Interviewer: The target is a HigB family toxin from Duganella: MRLVSLKVLKDFCSRRPDASGSVRQWAQRIDSITPGNFSELRSFFGSVDHISPFTVFNLGGNKFRLIATVHYASGAVFIRWMLTHAEYDKWTRRYLQGKIKK

The starting antibody Fv, numbered sequentially along each chain, is: VH: EVQLVQSGAEVKKPGASVKVSCKASGYTFTSSLMYWVRQAPGQGLEWIGEIYAVLGLDNFNEKFKSRATLTVDTSTSTAYLELSSLRSEDTAVYYCARKGANGYWGQGTLVTVSS VL: DIQMTQSPSSLSASVGDRVTITCKASQNVLRFLAWFQQKPGKAPKGLIYSASYLASGVPSRFSGSGSGTDFTLTISSLQPEDFATYYCQQNYNDHITFGQGTKVEIK

A model of the two together, with the target as the first chain:
Amino acid sequence: MRLVSLKVLKDFCSRRPDASGSVRQWAQRIDSITPGNFSELRSFFGSVDHISPFTVFNLGGNKFRLIATVHYASGAVFIRWMLTHAEYDKWTRRYLQGKIKK
Amino acid sequence: EVQLVQSGAEVKKPGASVKVSCKASGYTFTSSLMYWVRQAPGQGLEWIGEIYAVLGLDNFNEKFKSRATLTVDTSTSTAYLELSSLRSEDTAVYYCARKGANGYWGQGTLVTVSS
Amino acid sequence: DIQMTQSPSSLSASVGDRVTITCKASQNVLRFLAWFQQKPGKAPKGLIYSASYLASGVPSRFSGSGSGTDFTLTISSLQPEDFATYYCQQNYNDHITFGQGTKVEIK
């Protein structure tokens, strides 16, 4: 699948260099697959959640969360946020409050 | 279509360095991982390392980590492998390859290290 | 590193035969397995990605199957142009590794 907004990952790896290996591994996995839906996407990743309209990937075991919008028809992944576990807890509260722009 | 065009054959003496280029066309160069593989005469494929240009992230086979450097020039869509401290056992065809769905490879660059 | 073992190392078959090549990973690689064809004096060419997806421009007589540790490349009806060496590659972890190759010879 084609990755869009890679700057989000570059910026995160600058402030969290310990994420660099996990980010590279995730990126190479996404580049090598063409899933047609979320169920097929889950067959390539051990832990992936759908929180409409977002898909949430676990990176570095449980350390990081990558949040994207996945467009299966066009084969594109739009990277929206790259977060630590603590930042993701804050993000989920904002999501539930309707404060996250889609 | 996707093309990876490599620089021409090189003949080097032991202890020298070589820099092989790989010019990409037909896709968004910065959106894919580029990796490098070599094949010694009559041998299988050996992975050297990879680079993700836009992220500035690389990774190497430990065998090559101290001698290999991967760089990219995004303005010319060109990737580079530099291998230093060459030995006769480094004689091989060196390939660049794009990671992704279709697995495109360059035509190969023969590097001969005369003992 | 994840070791990739191909079987057989070589085979001979006639045009029209069904050919099966296997690849075994030392660890679970999920579906992160690719197949490549290499003819003498040529660069490798992608055939199959993600274990079972046909690469663009590859004839439909090629197919891939498997997940986890056991993978198969099948040529349903061998053609003269299929004389080549075939490699599997895992790209699941930090280090790409290849199988040792399977040489397919036409009788």

How does it sit?

Designer: The heavy chain covers target helix residues L6, L9, K10 and A27, while the light chain meets target R29, T34, E40 and F44. Heavy E50 and light D94 both form salt bridges with target R24. The structures and all effects on binding are computed predictions, not measurements.

Interviewer: Could heavy Y52->L and V54->A with light R31->L cost the binder some grip?

Designer: No, the predicted grip stays about the same. Heavy L52 leaves target L6, and light L31 trades a hydrogen bond to target S43 for packing. Heavy L33 gains target A27, perhaps compensating. We keep the start as the working design.

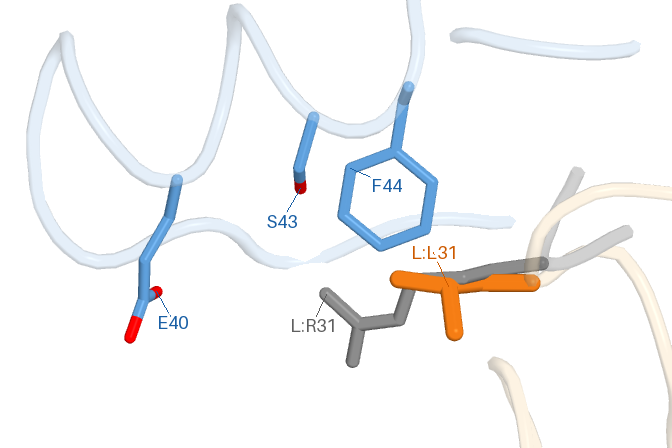
Light R31->L near target E40, S43 and F44, with the old side chain gray, the new orange and the target blue. Here and below, any dashes link polar atoms that lie close in one sampled model; the description keeps to bonds found in a majority of the models.

Interviewer: Would heavy L33->S with light N91->L and Y92->G make it better?

Designer: Probably not; it looks unchanged, so we leave it. Heavy S33 gives up packing against target Q28 as light L91 takes it up. Light G92 still hydrogen-bonds target R29 through its backbone, which needs no side chain.

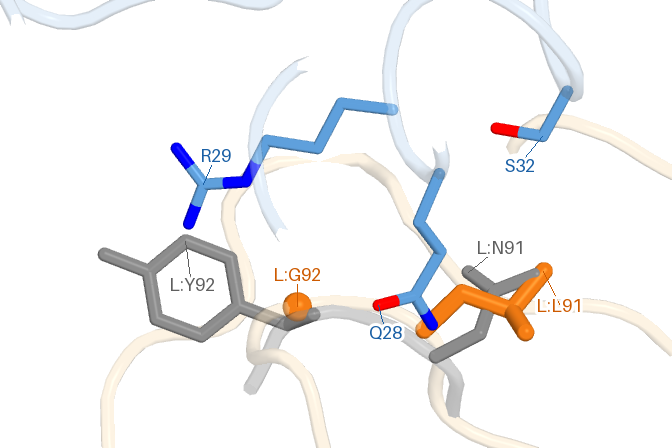
Light Y92->G and N91->L near target Q28, R29 and S32.

Interviewer: Say what heavy Y52->K with light S50->R and Y53->W does to the interaction.

Designer: It is predicted to loosen greatly, leaving no reliable placement to inspect. Lysine may suit the nonpolar target L6 and A27 poorly, and the larger light-chain residues may crowd target T34 and F44.

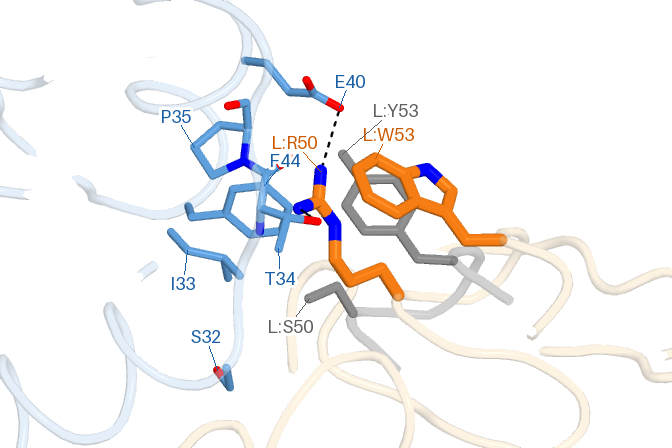
Light S50->R and Y53->W near target S32, T34, E40 and F44.

Interviewer: How's binding affected by heavy Y52->T with light R31->K and Y49->D?

Designer: Very negatively, in the prediction, and the new contacts are uncertain. The mutant removes aromatic rings lying against target L6 and T34, which might be the cost.

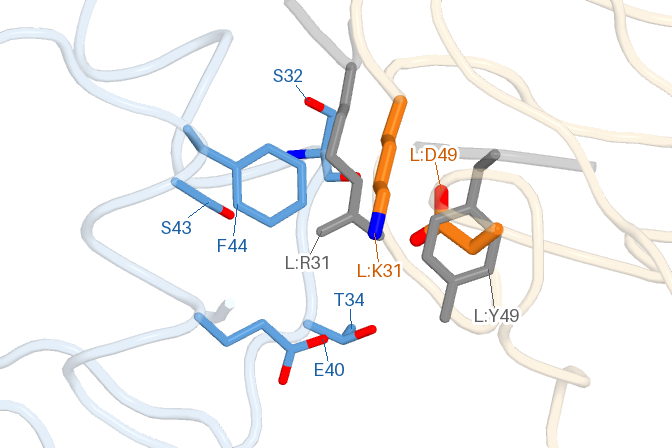
Light R31->K and Y49->D near target T34, E40, S43 and F44.

Interviewer: How should light F32->I, N91->Y and D94->Q rank against the working design?

Designer: Below it in predicted binding, with no dependable model of the complex. The ring between target R29 and F44 goes, as does a charge facing target R24, but I can't separate their effects.

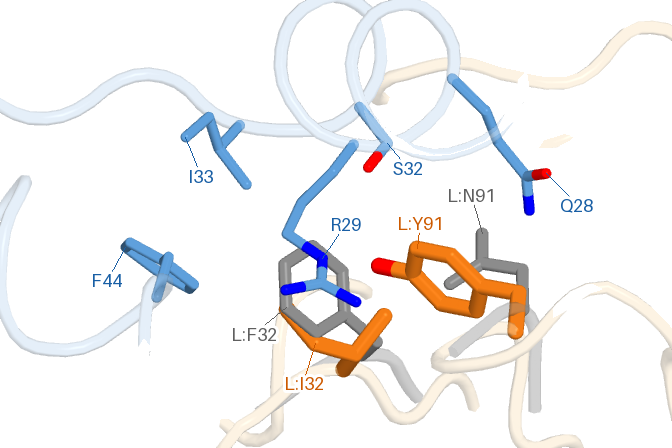
Light F32->I and N91->Y near target Q28, R29 and F44.

Interviewer: What happens to binding with heavy S32->D, Y52->S and D58->P?

Designer: It probably deteriorates sharply, and the binder's position is unresolved. Serine can hardly cover target L6 as tyrosine does, and heavy D32 may repel nearby target D31.

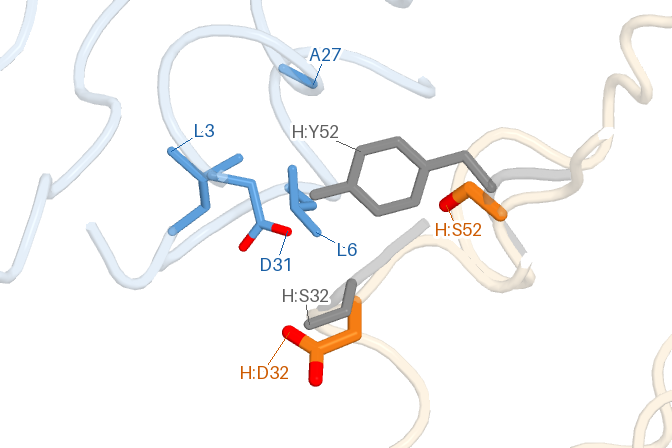
Heavy Y52->S and S32->D near target L6, A27 and D31.

Interviewer: Could heavy L33->H with light R31->N and N93->L weaken the grip?

Designer: Yes, the modelled grip is far looser. The original residues engage target Q28, S43 and F44, but without a trustworthy structure I can't say which contact fails.

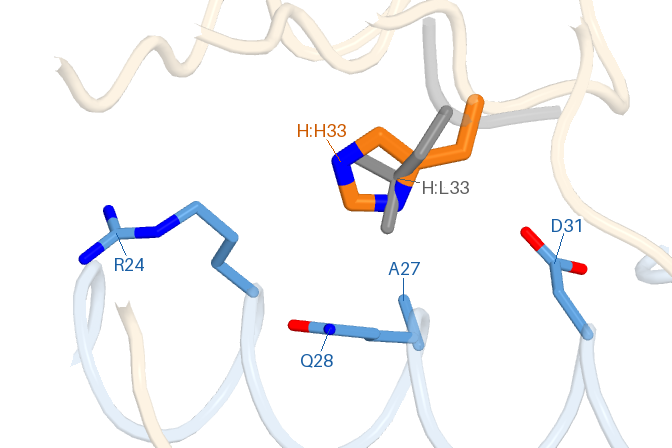
Heavy L33->H near target R24, A27, Q28 and D31.

Interviewer: Would heavy Y52->F with light L30->R and Y53->K improve it?

Designer: Probably yes, by a lot, and this becomes the working design. Heavy F52 keeps a ring against target L6 and A27. Light R30 reaches target F44 and hydrogen-bonds its backbone, where leucine only grazes it. Light K53 hydrogen-bonds target T34 and forms a salt bridge with E40, as light R31 now does too. Matching that acidic residue plausibly helps, though no mutation is isolated.

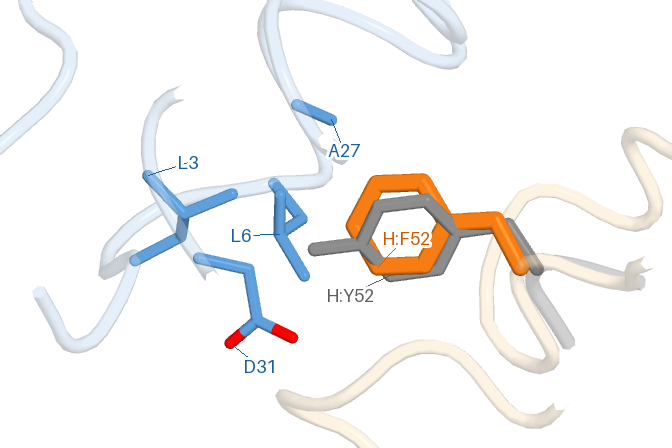
Heavy Y52->F near target L3, L6, A27 and D31.

Interviewer: What do light Y49->H, N91->K and Y92->H do to the interaction?

Designer: They loosen it, by prediction. Light H49 loses the hydrogen bond to target T34, light K91 loses one to target S32, and light H92 swaps packing against target R29 for hydrogen bonding. Light K53 also loosens its hold on T34, so that loop may be less well anchored.

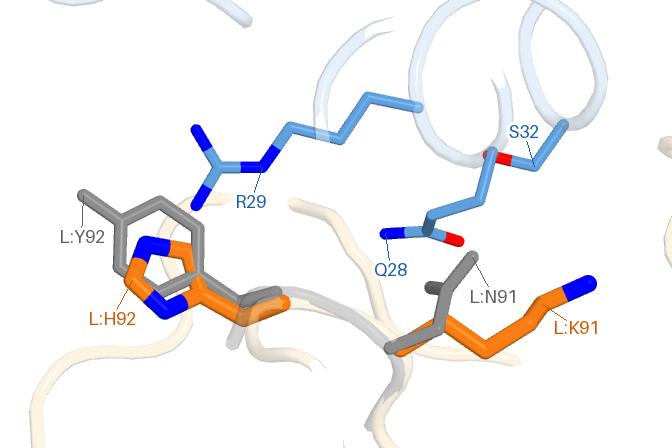
Light Y92->H and N91->K near target Q28, R29 and S32.

Interviewer: How's binding affected by heavy F52->Y, L55->Y and N59->S?

Designer: The computed effect is strongly negative. Heavy Y52 adds contacts and heavy S59 still meets target R24, but heavy Y55 shifts off target L9, and heavy E50 loses its salt bridge to R24. The extra bulk may displace the loop.

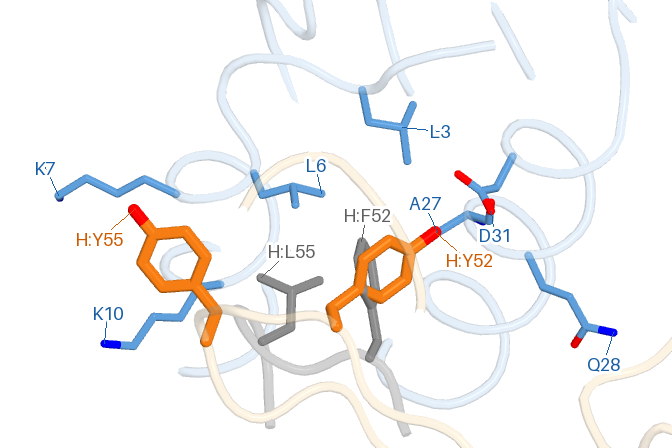
Heavy L55->Y and F52->Y near target L3, L6, K7, K10 and A27.

Interviewer: Where would heavy A101->P with light N91->G and D94->S rank?

Designer: Above the working design in predicted binding, so it takes over. Heavy P101 rests against target T34, which alanine only brushes, and may stiffen its loop. Light G91 keeps the backbone bond to target Q28 but loses the bond to S32. Light S94 gives up the salt bridge to target R24, so the contacts explain the gain only partly.

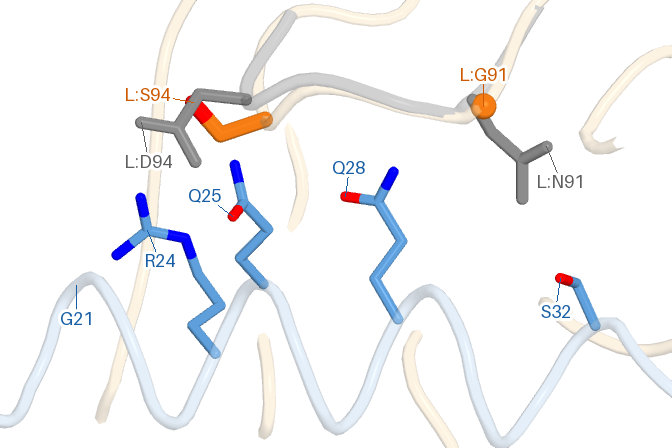
Light N91->G and D94->S near target R24, Q25, Q28 and S32.

Interviewer: What happens with heavy D58->N plus light F32->Y and S50->P?

Designer: Binding probably deteriorates a great deal. Heavy N58 stays peripheral and light P50 still meets target F44. Light Y32 bonds to the F44 backbone but leaves target I33. Light R31 loses its bridge to target E40 and light Y49 its bond to target T34, perhaps outweighing the new contacts.

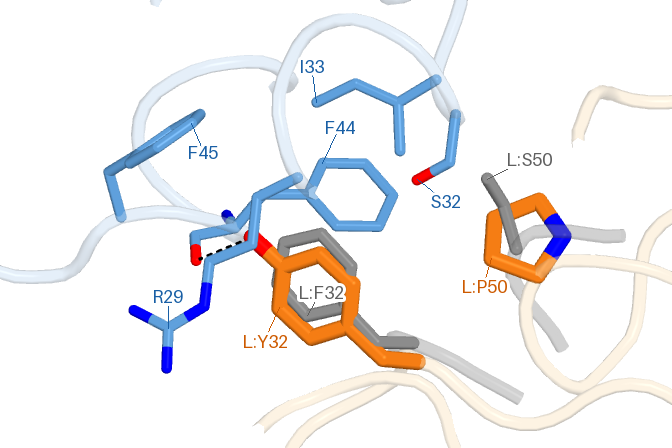
Light F32->Y and S50->P near target R29, I33, F44 and F45.

Interviewer: Could heavy L57->F with light G91->L and Y92->G cost some grip?

Designer: Yes, a great deal is the prediction. Heavy F57 reaches further, to target C13 and V23, but light L91 loses the backbone bond to target Q28, and light R31 its bridge to target E40. The same light-chain residues are tolerated in an earlier mutant, so the heavy ring or the changed surroundings may matter.

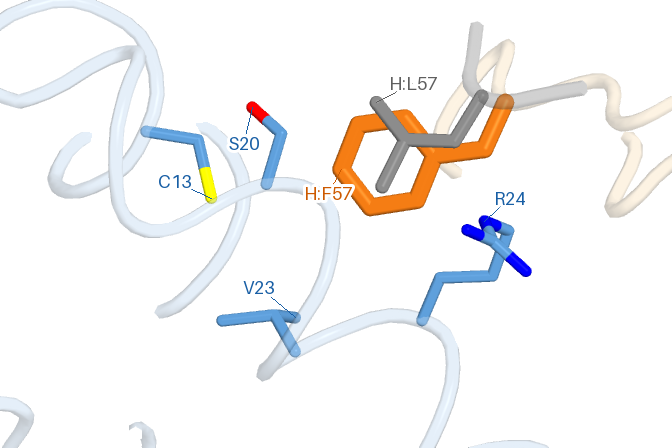
Heavy L57->F near target C13, S20, V23 and R24.

Interviewer: Would heavy V54->A with light N93->G and S94->D make it better?

Designer: Probably, yes, and we carry them forward. Light D94 restores the salt bridge with target R24. Heavy A54 eases off target L6 and light G93 drops a backbone bond to target Q28, while heavy S32 and L33 gain hydrogen bonds to target D31, and heavy K99 to Q28. Smaller side chains may let the binder settle closer.

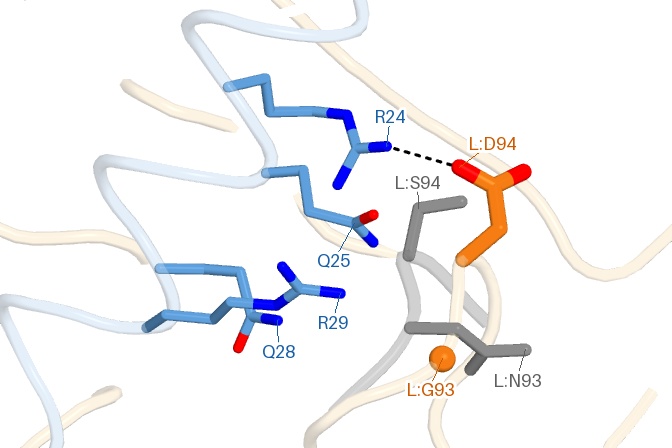
Light N93->G and S94->D near target R24, Q25 and Q28.

Interviewer: Say what heavy D58->E with light G93->L and D94->I does.

Designer: It greatly loosens the modelled interaction. Heavy E58 gains a backbone bond to target R24, but light I94 exchanges its salt bridge for contacts with target Q25 and Q28. Light L93 adds little, and the heavy-chain bonds to target D31 vanish. Serine is tolerated at light 94, so bulk may matter beyond the lost charge.

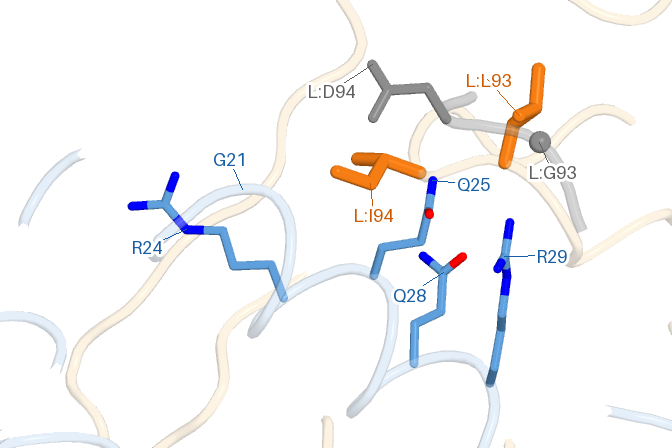
Light D94->I and G93->L near target R24, Q25, Q28 and R29.

Interviewer: Which design comes out best overall?

Designer: The one with heavy Y52->F, V54->A and A101->P and light L30->R, Y53->K, N91->G and N93->G. It is predicted to bind far better than the start, with a confidently modelled interface: VH: EVQLVQSGAEVKKPGASVKVSCKASGYTFTSSLMYWVRQAPGQGLEWIGEIFAALGLDNFNEKFKSRATLTVDTSTSTAYLELSSLRSEDTAVYYCARKGPNGYWGQGTLVTVSS VL: DIQMTQSPSSLSASVGDRVTITCKASQNVRRFLAWFQQKPGKAPKGLIYSASKLASGVPSRFSGSGSGTDFTLTISSLQPEDFATYYCQQGYGDHITFGQGTKVEIK

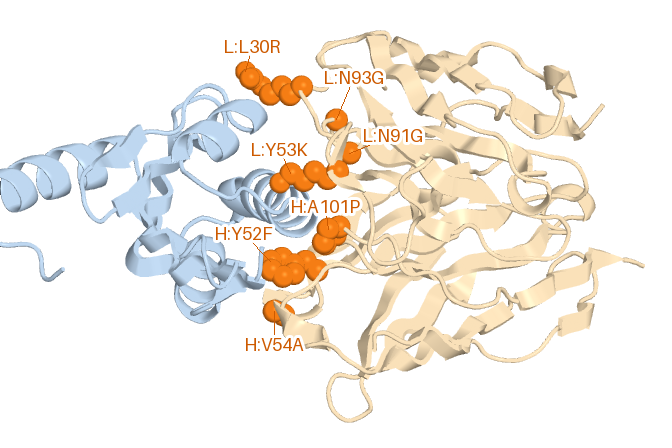
The whole final complex, with the target pale blue, the binder pale orange and side chains that differ from the start as orange spheres.

Interviewer: What does this target want from a binder?

Designer: The predictions favor nonpolar cover for target L6, L9 and A27, from heavy F52, L55 and L33, and acidic partners for target R24, from heavy E50 and light D94. They favor positive side chains around target E40 and F44, at light 30, 31 and 53, with light F32 between target R29 and F44. Target T34 suits light Y49 and heavy P101, while target Q28 and D31 take hydrogen bonds from heavy K99 and S32. Glycine fits at light 91 and 93.

They disfavor mutants with polar, nonaromatic residues at heavy 52, rings at heavy 55 or 57, or leucine at light 93, as well as those that break the bridge from light R31 to target E40. Since the mutations always come in groups, these preferences remain inferences.